# Design review: a nanobody against a putative plant aldolase

The target was a putative 2-dehydro-3-deoxy-phosphogluconate aldolase from Mesangiospermae, possibly a single domain of it: MSTPGVFEVLQQLVKEHPRITLGVGTVLRIEDAKTAIKAGAKFLMSPANVKDILNYVQGGDILYIPGTMTPTEILSAYDAGAKMVKIYPVSALGGFQYIAALKKPFPHVSMVASQGITIGSFTFSSIELYTFE

The starting binder was a nanobody of 114 residues: DVQLQESGGGLVQAGGSLRLSCAASGSISSFKQNGWWRQAPGKEREFVARINYRGSTYLADSVKGRFTISIDSAENTLALQMNRLKPEDTAVYYCFASSNRSYWGQGTQVTVSS

Modelled complex:
Amino acid sequence: MSTPGVFEVLQQLVKEHPRITLGVGTVLRIEDAKTAIKAGAKFLMSPANVKDILNYVQGGDILYIPGTMTPTEILSAYDAGAKMVKIYPVSALGGFQYIAALKKPFPHVSMVASQGITIGSFTFSSIELYTFE
Amino acid sequence: DVQLQESGGGLVQAGGSLRLSCAASGSISSFKQNGWWRQAPGKEREFVARINYRGSTYLADSVKGRFTISIDSAENTLALQMNRLKPEDTAVYYCFASSNRSYWGQGTQVTVSS
């Protein structure tokens, strides 16, 4: 029962803390995205752009934040309907100064960097998020 | 402020075709994304298709090759052409328009008989 435990914990946290907005920080498969949404996640993040997930959330209330590194990836994700992108891995790319440089050609694209708190083999997105508007 | 109205739903036999339209009170081409979702009885809402402001289209795997989404700028409508319909396509179809906010139509029933 190792894999279902993460989504059961998420469901319990949403139930116990209805005022806290919770999400899942590493979602790579559409079935895991669906399970997380069913468990009460309000946002989903990936270290890459998972196109099936991006398509699935369009028009709904769930925020999906695909991971991007380069201007081409940012533009592609934005054009495909992303409302916000994650810049990943920020520390390897020069920190927040890299994001500031990316904002010059993309002032209209919201960008996020995050630091994860790992519980077991999973990362919960109740972590501190840095948004660049 | 933006109102969307679907039309073109109805009954059709399996293998048949149907064309849905969505009229908007504002300019439909001004939205970042325009598209369709559907919901069958007892099932979760399901993404069907969308078209972005640059004209690129995105379709669910279950409808690729059978459905086509387009915008008619002259008539200010979003269209969904549905071909080779199957009973599994039976649902209420909702159009949406999205930029910073999302706007939804009331839905139109599509029923595909076997």

The site joined two stretches of the target where helix gave way to loop, one around Asn55, Gln58 and Gly59, the other from Tyr78 to Ala82. The nanobody's CDR1 and CDR2 loops gathered mainly around the second, which offered exposed backbone and the acidic Asp79. Aromatic residues from the framework and CDR3 lay against the first.

Nothing was tested at the bench, so all structures and effects on binding are model predictions. Residues are numbered sequentially along each chain, without an antibody numbering scheme. Each design was built from and compared with the best one so far, called the parent.

## CDR2 at target Asp79, CDR3 at Gly59

The first design made the change Arg54Gln in CDR2, where the arginine had formed a salt bridge with target Asp79. It was predicted to bind worse than the parent. The variant could not be placed reliably on the target, so its contacts were unknown. Glutamine can form hydrogen bonds but carries no charge, making the missing ion pair a plausible cause.

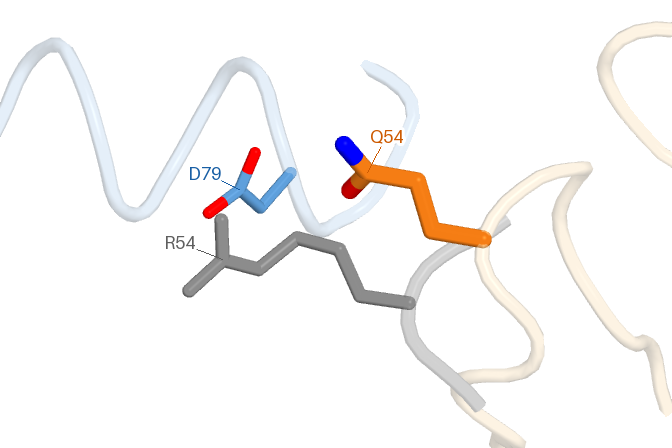
Arg54Gln beside target Asp79, with the old side chain in gray, the new one in orange and the target in blue. Each close-up shows one of several predicted models, with close polar atoms joined by dashes; some don't hold up in repeat predictions, and the text doesn't count them.

Arg54Asp replaced the same salt-bridging arginine, while Phe96Tyr added a hydroxyl to a CDR3 ring that had rested on target Gly59. Predicted affinity decreased, and the binding geometry was again uncertain. An aspartate could repel target Asp79, and both replacements at position 54 were consistent with a need for positive charge, although the tyrosine's share could not be separated.

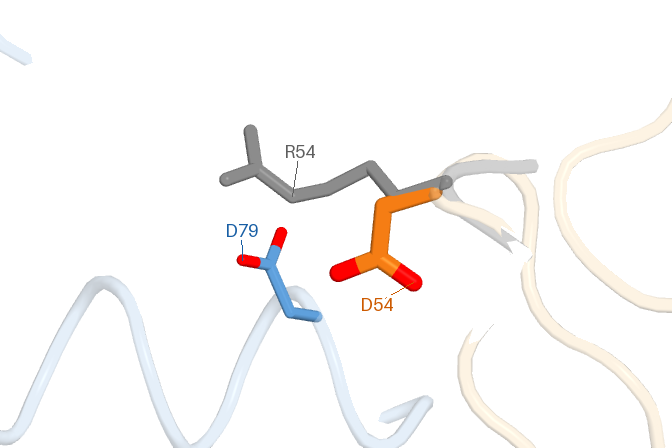
Arg54Asp near target Asp79, with the variant laid onto the parent's pose.

## CDR1 and CDR3 along target Tyr78 to Lys83

Lys32Gln in CDR1 came with Asn100Leu in CDR3. The lysine had leaned on target Tyr78 and hydrogen-bonded to the backbone of Ala82, whereas the asparagine had no consistent partner. The pair was predicted to boost binding, and this design became the parent.

Gln32 bonded to the backbone of both target Tyr78 and Ala82 and fitted against Tyr78 and Gly81, while Leu100 only grazed target Lys83. Binder Ser98 gained a hydrogen bond to that lysine, though Phe47 lost its contact with target Asn55 and Tyr58 its contact with target Ala80. An amide can both donate and accept hydrogen bonds, which may suit exposed backbone, and removing a positive charge near Lys83 may also have helped. Neither change was tried alone.

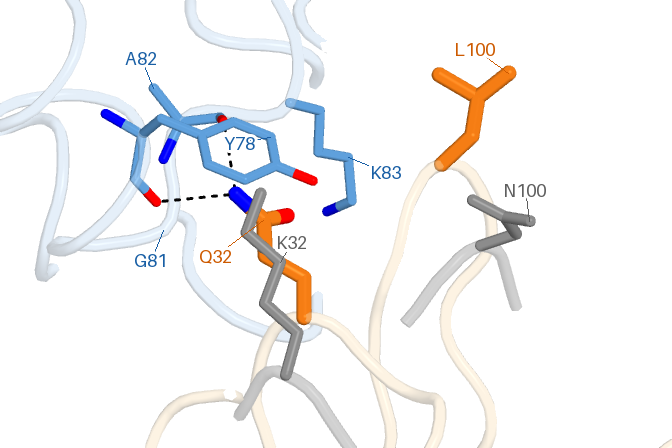
Lys32Gln and Asn100Leu with target Tyr78, Gly81, Ala82 and Lys83.

Ser99Ala removed the hydroxyl from a CDR3 residue that had just brushed target Lys83. Predicted affinity was essentially unchanged, and the parent was kept. Alanine made the same marginal contact, suggesting that the hydroxyl contributed little. Binder Trp37 stopped touching target Gln58 at no evident cost.

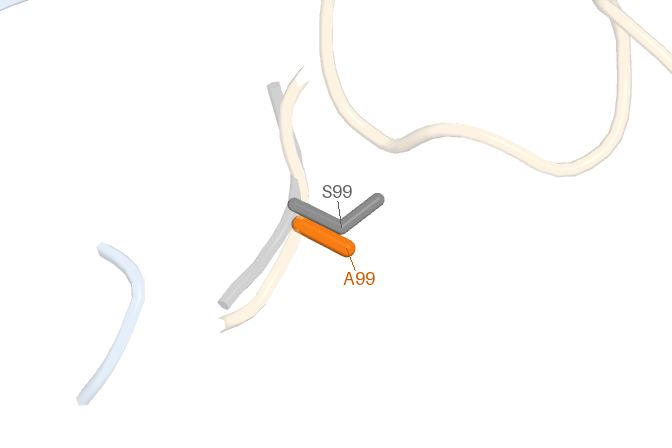
Ser99Ala, with no target residue close enough to be drawn.

## CDR1 and CDR2 around the two helices

Tyr58Trp enlarged a CDR2 ring that, in this parent, had lain against target Asn55 and hydrogen-bonded to it. The design was expected to be a much stronger binder and took over as parent. The tryptophan sat against target Asp79 and Ala80 instead. Its broader ring probably covered the end of that helix well enough to outweigh the lost hydrogen bond.

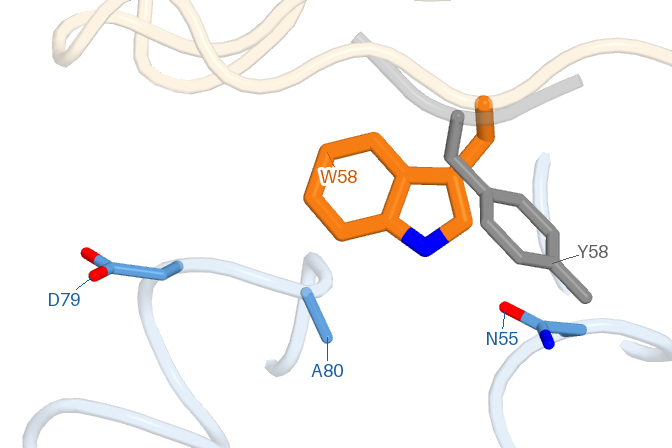
Tyr58Trp among target Asn55, Asp79 and Ala80.

The next design combined Gln32Ile with Arg50Thr. Gln32 had held the target backbone at Tyr78 and Ala82 and also bonded to Lys83. Arg50, in CDR2, had spanned both stretches of the site, hydrogen-bonding to target Asn55 and the Ala80 backbone while lying along Gln58. These changes were predicted to diminish binding greatly, and no dependable pose emerged. Isoleucine lacks a polar group and threonine lacks arginine's reach, so either could have been responsible.

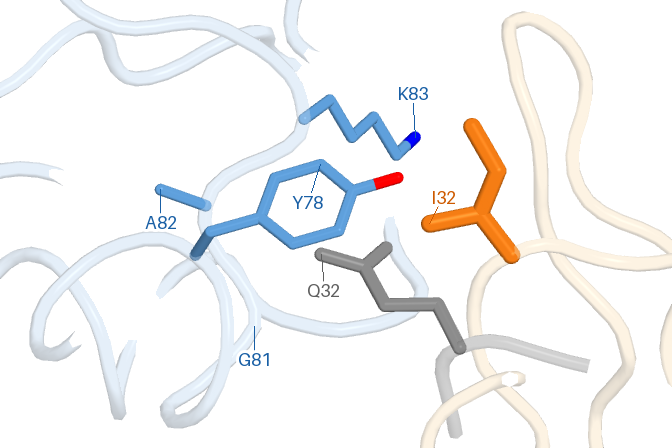
Gln32Ile with target Tyr78, Gly81, Ala82 and Lys83.

Asn52Tyr altered a CDR2 residue that had hydrogen-bonded to the backbone of target Asp79. Predicted affinity fell sharply. The arrangement of the complex was too uncertain to assign contacts, but a bulky ring may not have fitted where a short amide had approached the target's main chain.

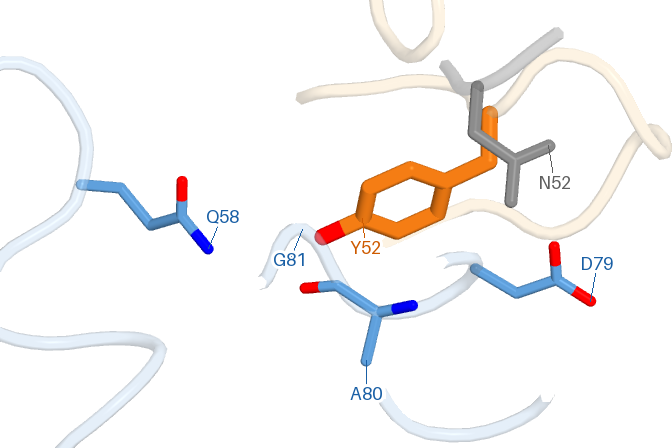
Asn52Tyr near target Gln58, Asp79, Ala80 and Gly81.

Tyr53Lys and Ser99Arg added positive charge to CDR2 and CDR3. The tyrosine had rested on target Tyr78 and Asp79 and hydrogen-bonded to the latter, while the serine had skimmed target Lys83. The design was predicted to bind far worse. Lys53 found no lasting partner despite the nearby acid, Arg99 hardly engaged Lys83, and binder Trp37 came off target Gly59. Losing the tyrosine was a likely cause, though an arginine near a lysine might have added repulsion.

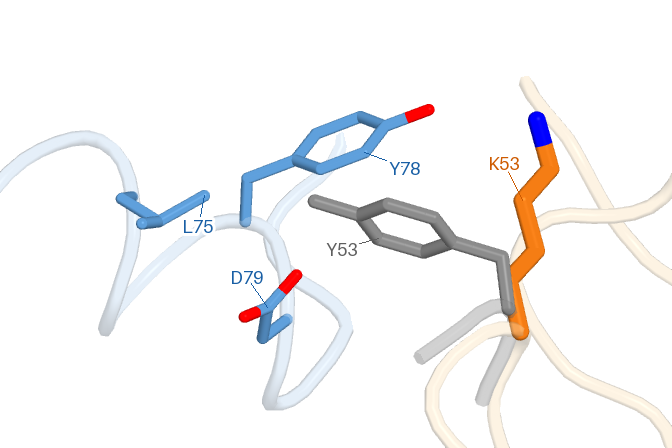
Tyr53Lys facing target Leu75, Tyr78 and Asp79.

Tyr53Asn changed only that tyrosine, putting a small amide in place of the ring on target Tyr78 and Asp79. This was predicted to destabilize the complex severely. Asn53 made no persistent contact. In the framework, Trp37 traded its contact with target Gly59 for a hydrogen bond to the Gln58 backbone, and Trp104 bonded to the Gly59 backbone, but these did not compensate. Both replacements at position 53 suggested that polarity was no substitute for the ring's shape and surface.

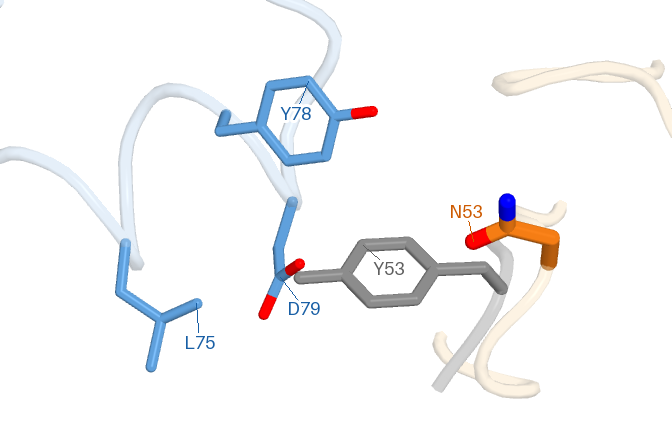
Tyr53Asn beside target Leu75, Tyr78 and Asp79.

Gln32Phe and Arg50Leu put hydrophobic side chains where the glutamine had bonded to target Tyr78, Ala82 and Lys83, and the arginine to target Asn55 and Ala80. The result was expected to be a much weaker binder, and its position on the target was unresolved. Neither new side chain could supply those hydrogen bonds, which may have left polar target groups without partners.

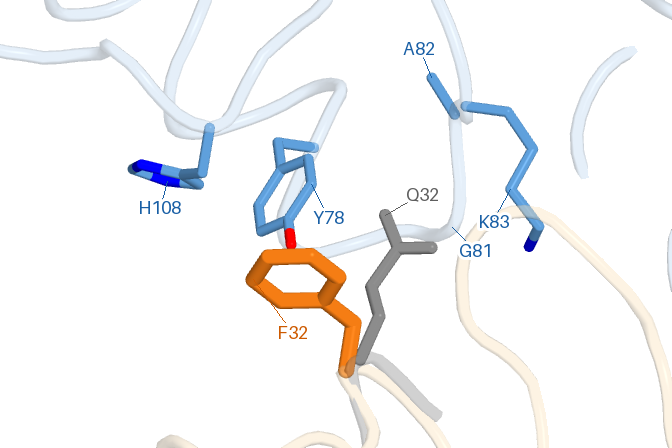
Gln32Phe laid onto the parent's pose, with target Tyr78, Gly81, Ala82, Lys83 and His108.

## The target loop from Gln58 to Gly60

Ser102Asn lengthened a CDR3 residue that had made no regular contact with the target. Predicted affinity increased, and the change was carried forward in a new parent. Asn102 formed a hydrogen bond to the backbone of target Gly60. Glycine leaves its main chain accessible, and the longer amide apparently crossed a gap that serine could not.

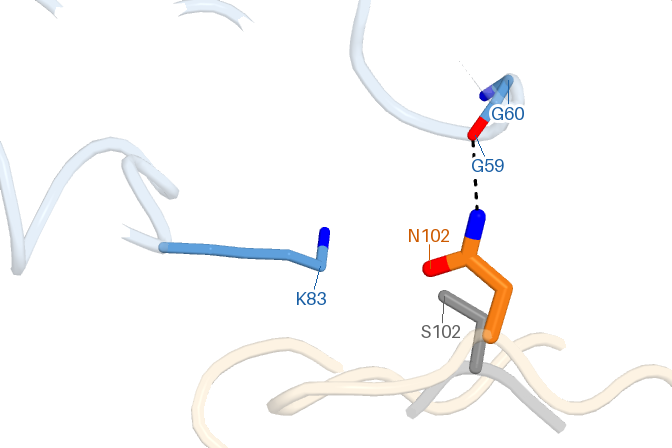
Ser102Asn with target Gly59, Gly60 and Lys83.

Arg50Leu was then tried alone, replacing the side chain that had linked target Asn55, Gln58 and Ala80. It was predicted to diminish binding. Leucine kept only a glancing contact with Gln58. Binder Gln33 also lost its bond to the target Asp79 backbone, and binder Trp58 its contact with Ala80, so the arginine may have helped seat its neighbors. The loss was milder than when Gln32Phe accompanied it, hinting that the phenylalanine had done harm too, although the parents differed.

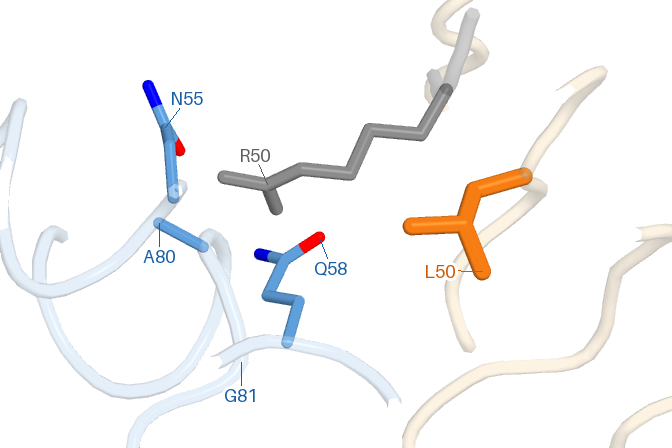
Arg50Leu among target Asn55, Gln58, Ala80 and Gly81.

## Contacts at target Lys83, Tyr78 and Gly59

Ser98Glu placed an acid in CDR3 where the serine had hydrogen-bonded to target Lys83. The design was predicted to bind much worse. Glu98 did lie against Lys83 and form a salt bridge, and new hydrogen bonds joined binder Asn102 to Lys83 and binder Gln33 to target Gln58. However, Gln33 let go of the target's Asp79 backbone and Gly81, and binder Phe96 left Gly59. Accommodating the longer side chain may have shifted the binder away from contacts worth more than the ion pair.

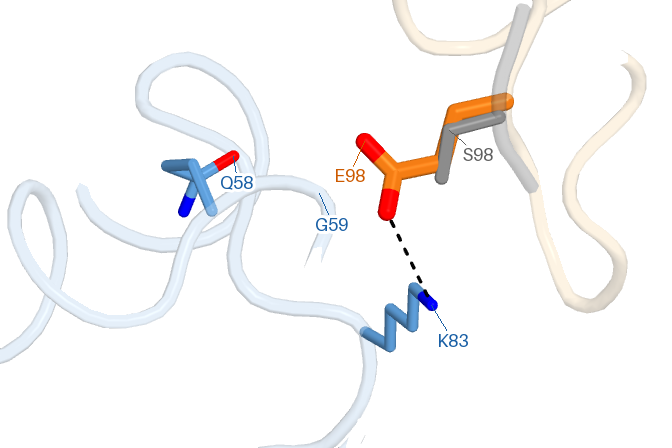
Ser98Glu with target Gln58, Gly59 and Lys83.

Ser99Phe introduced a large ring at the neighboring position, which had been only at the fringe of target Lys83. This change was predicted to destabilize the complex. Phe99 merely grazed target Tyr78, and the contacts did not explain the loss. Since alanine had been tolerated, bulk may have been awkward for the loop itself.

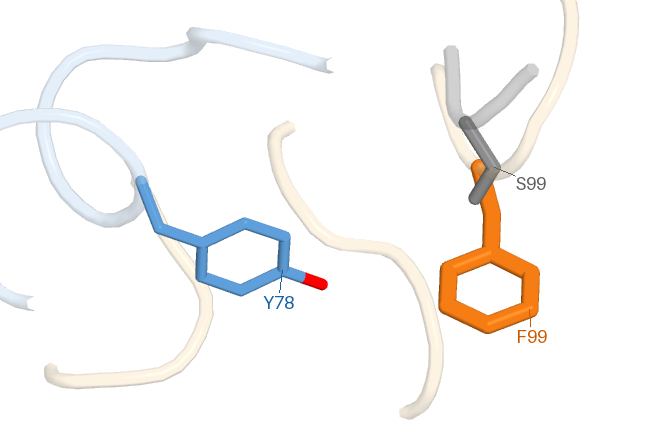
Ser99Phe near target Tyr78.

Phe96Trp widened the CDR3 ring lying on target Gly59. The design was predicted to bind about as well as the parent and was not adopted. Trp96 still covered Gly59, which binder Asn102 now touched as well. Binder Gln32 gained a bond to target Lys83, while Gln33 exchanged its bond to the target Asp79 backbone for one to Gln58. Either ring seemed adequate for the flat surface at this glycine.

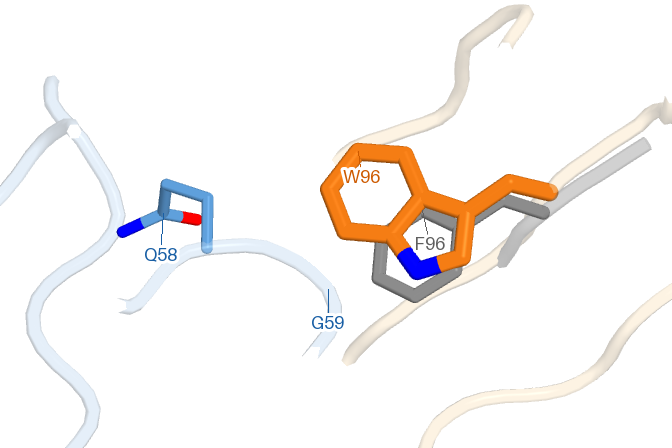
Phe96Trp beside target Gln58 and Gly59.

Tyr53Phe removed the hydroxyl from the ring that had engaged target Tyr78 and Asp79, and Phe96Gln replaced the ring on target Gly59 with an amide. Predicted affinity decreased steeply. Phe53 stayed on Tyr78 but lost both its hydrogen bond and its packing with Asp79, while Gln96 scarcely reached Gly59. Both stretches of the site lost contacts, so the cost could not be assigned to either change.

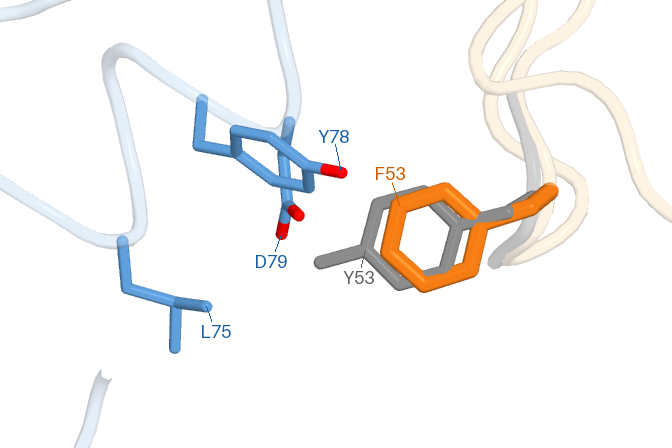
Tyr53Phe with target Leu75, Tyr78 and Asp79.

## The interface as a whole

The best design carried Lys32Gln, Tyr58Trp, Asn100Leu and Ser102Asn. It was predicted to bind far better than the starting nanobody, and its interface was modelled with confidence.

Its sequence was: DVQLQESGGGLVQAGGSLRLSCAASGSISSFQQNGWWRQAPGKEREFVARINYRGSTWLADSVKGRFTISIDSAENTLALQMNRLKPEDTAVYYCFASSLRNYWGQGTQVTVSS

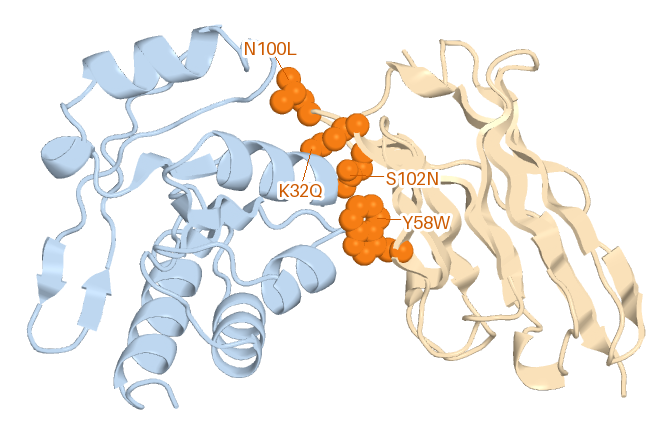
The final complex, with the target in pale blue, the binder in pale orange and the side chains that differ from the start as orange spheres.

The predictions favored a binder that surrounded the helix end at target Tyr78, Asp79 and Ala80. In CDR2, that meant a compact amide at position 52 for the backbone, tyrosine at 53 for packing and hydrogen bonding, a positive charge at 54, and tryptophan at 58. Binder Arg50 tied this patch to target Asn55. In CDR1, glutamines at 32 and 33 paired with exposed backbone, although the first was introduced only alongside Leu100 and the second was never varied.

In CDR3, the predictions favored an aromatic ring at 96 over target Gly59, asparagine at 102 for the Gly60 backbone, and small residues at 98 and 99. Framework Trp37 and Trp104 also lay against the glycine loop but went untested. The changes to avoid were hydrophobic replacement of Arg50 and probably Gln32, bulk at 52 or 99, and loss of the ring at 53 or the charge at 54. Glutamate at 98 was also disfavored, its salt bridge to target Lys83 coming at the expense of established backbone and packing contacts.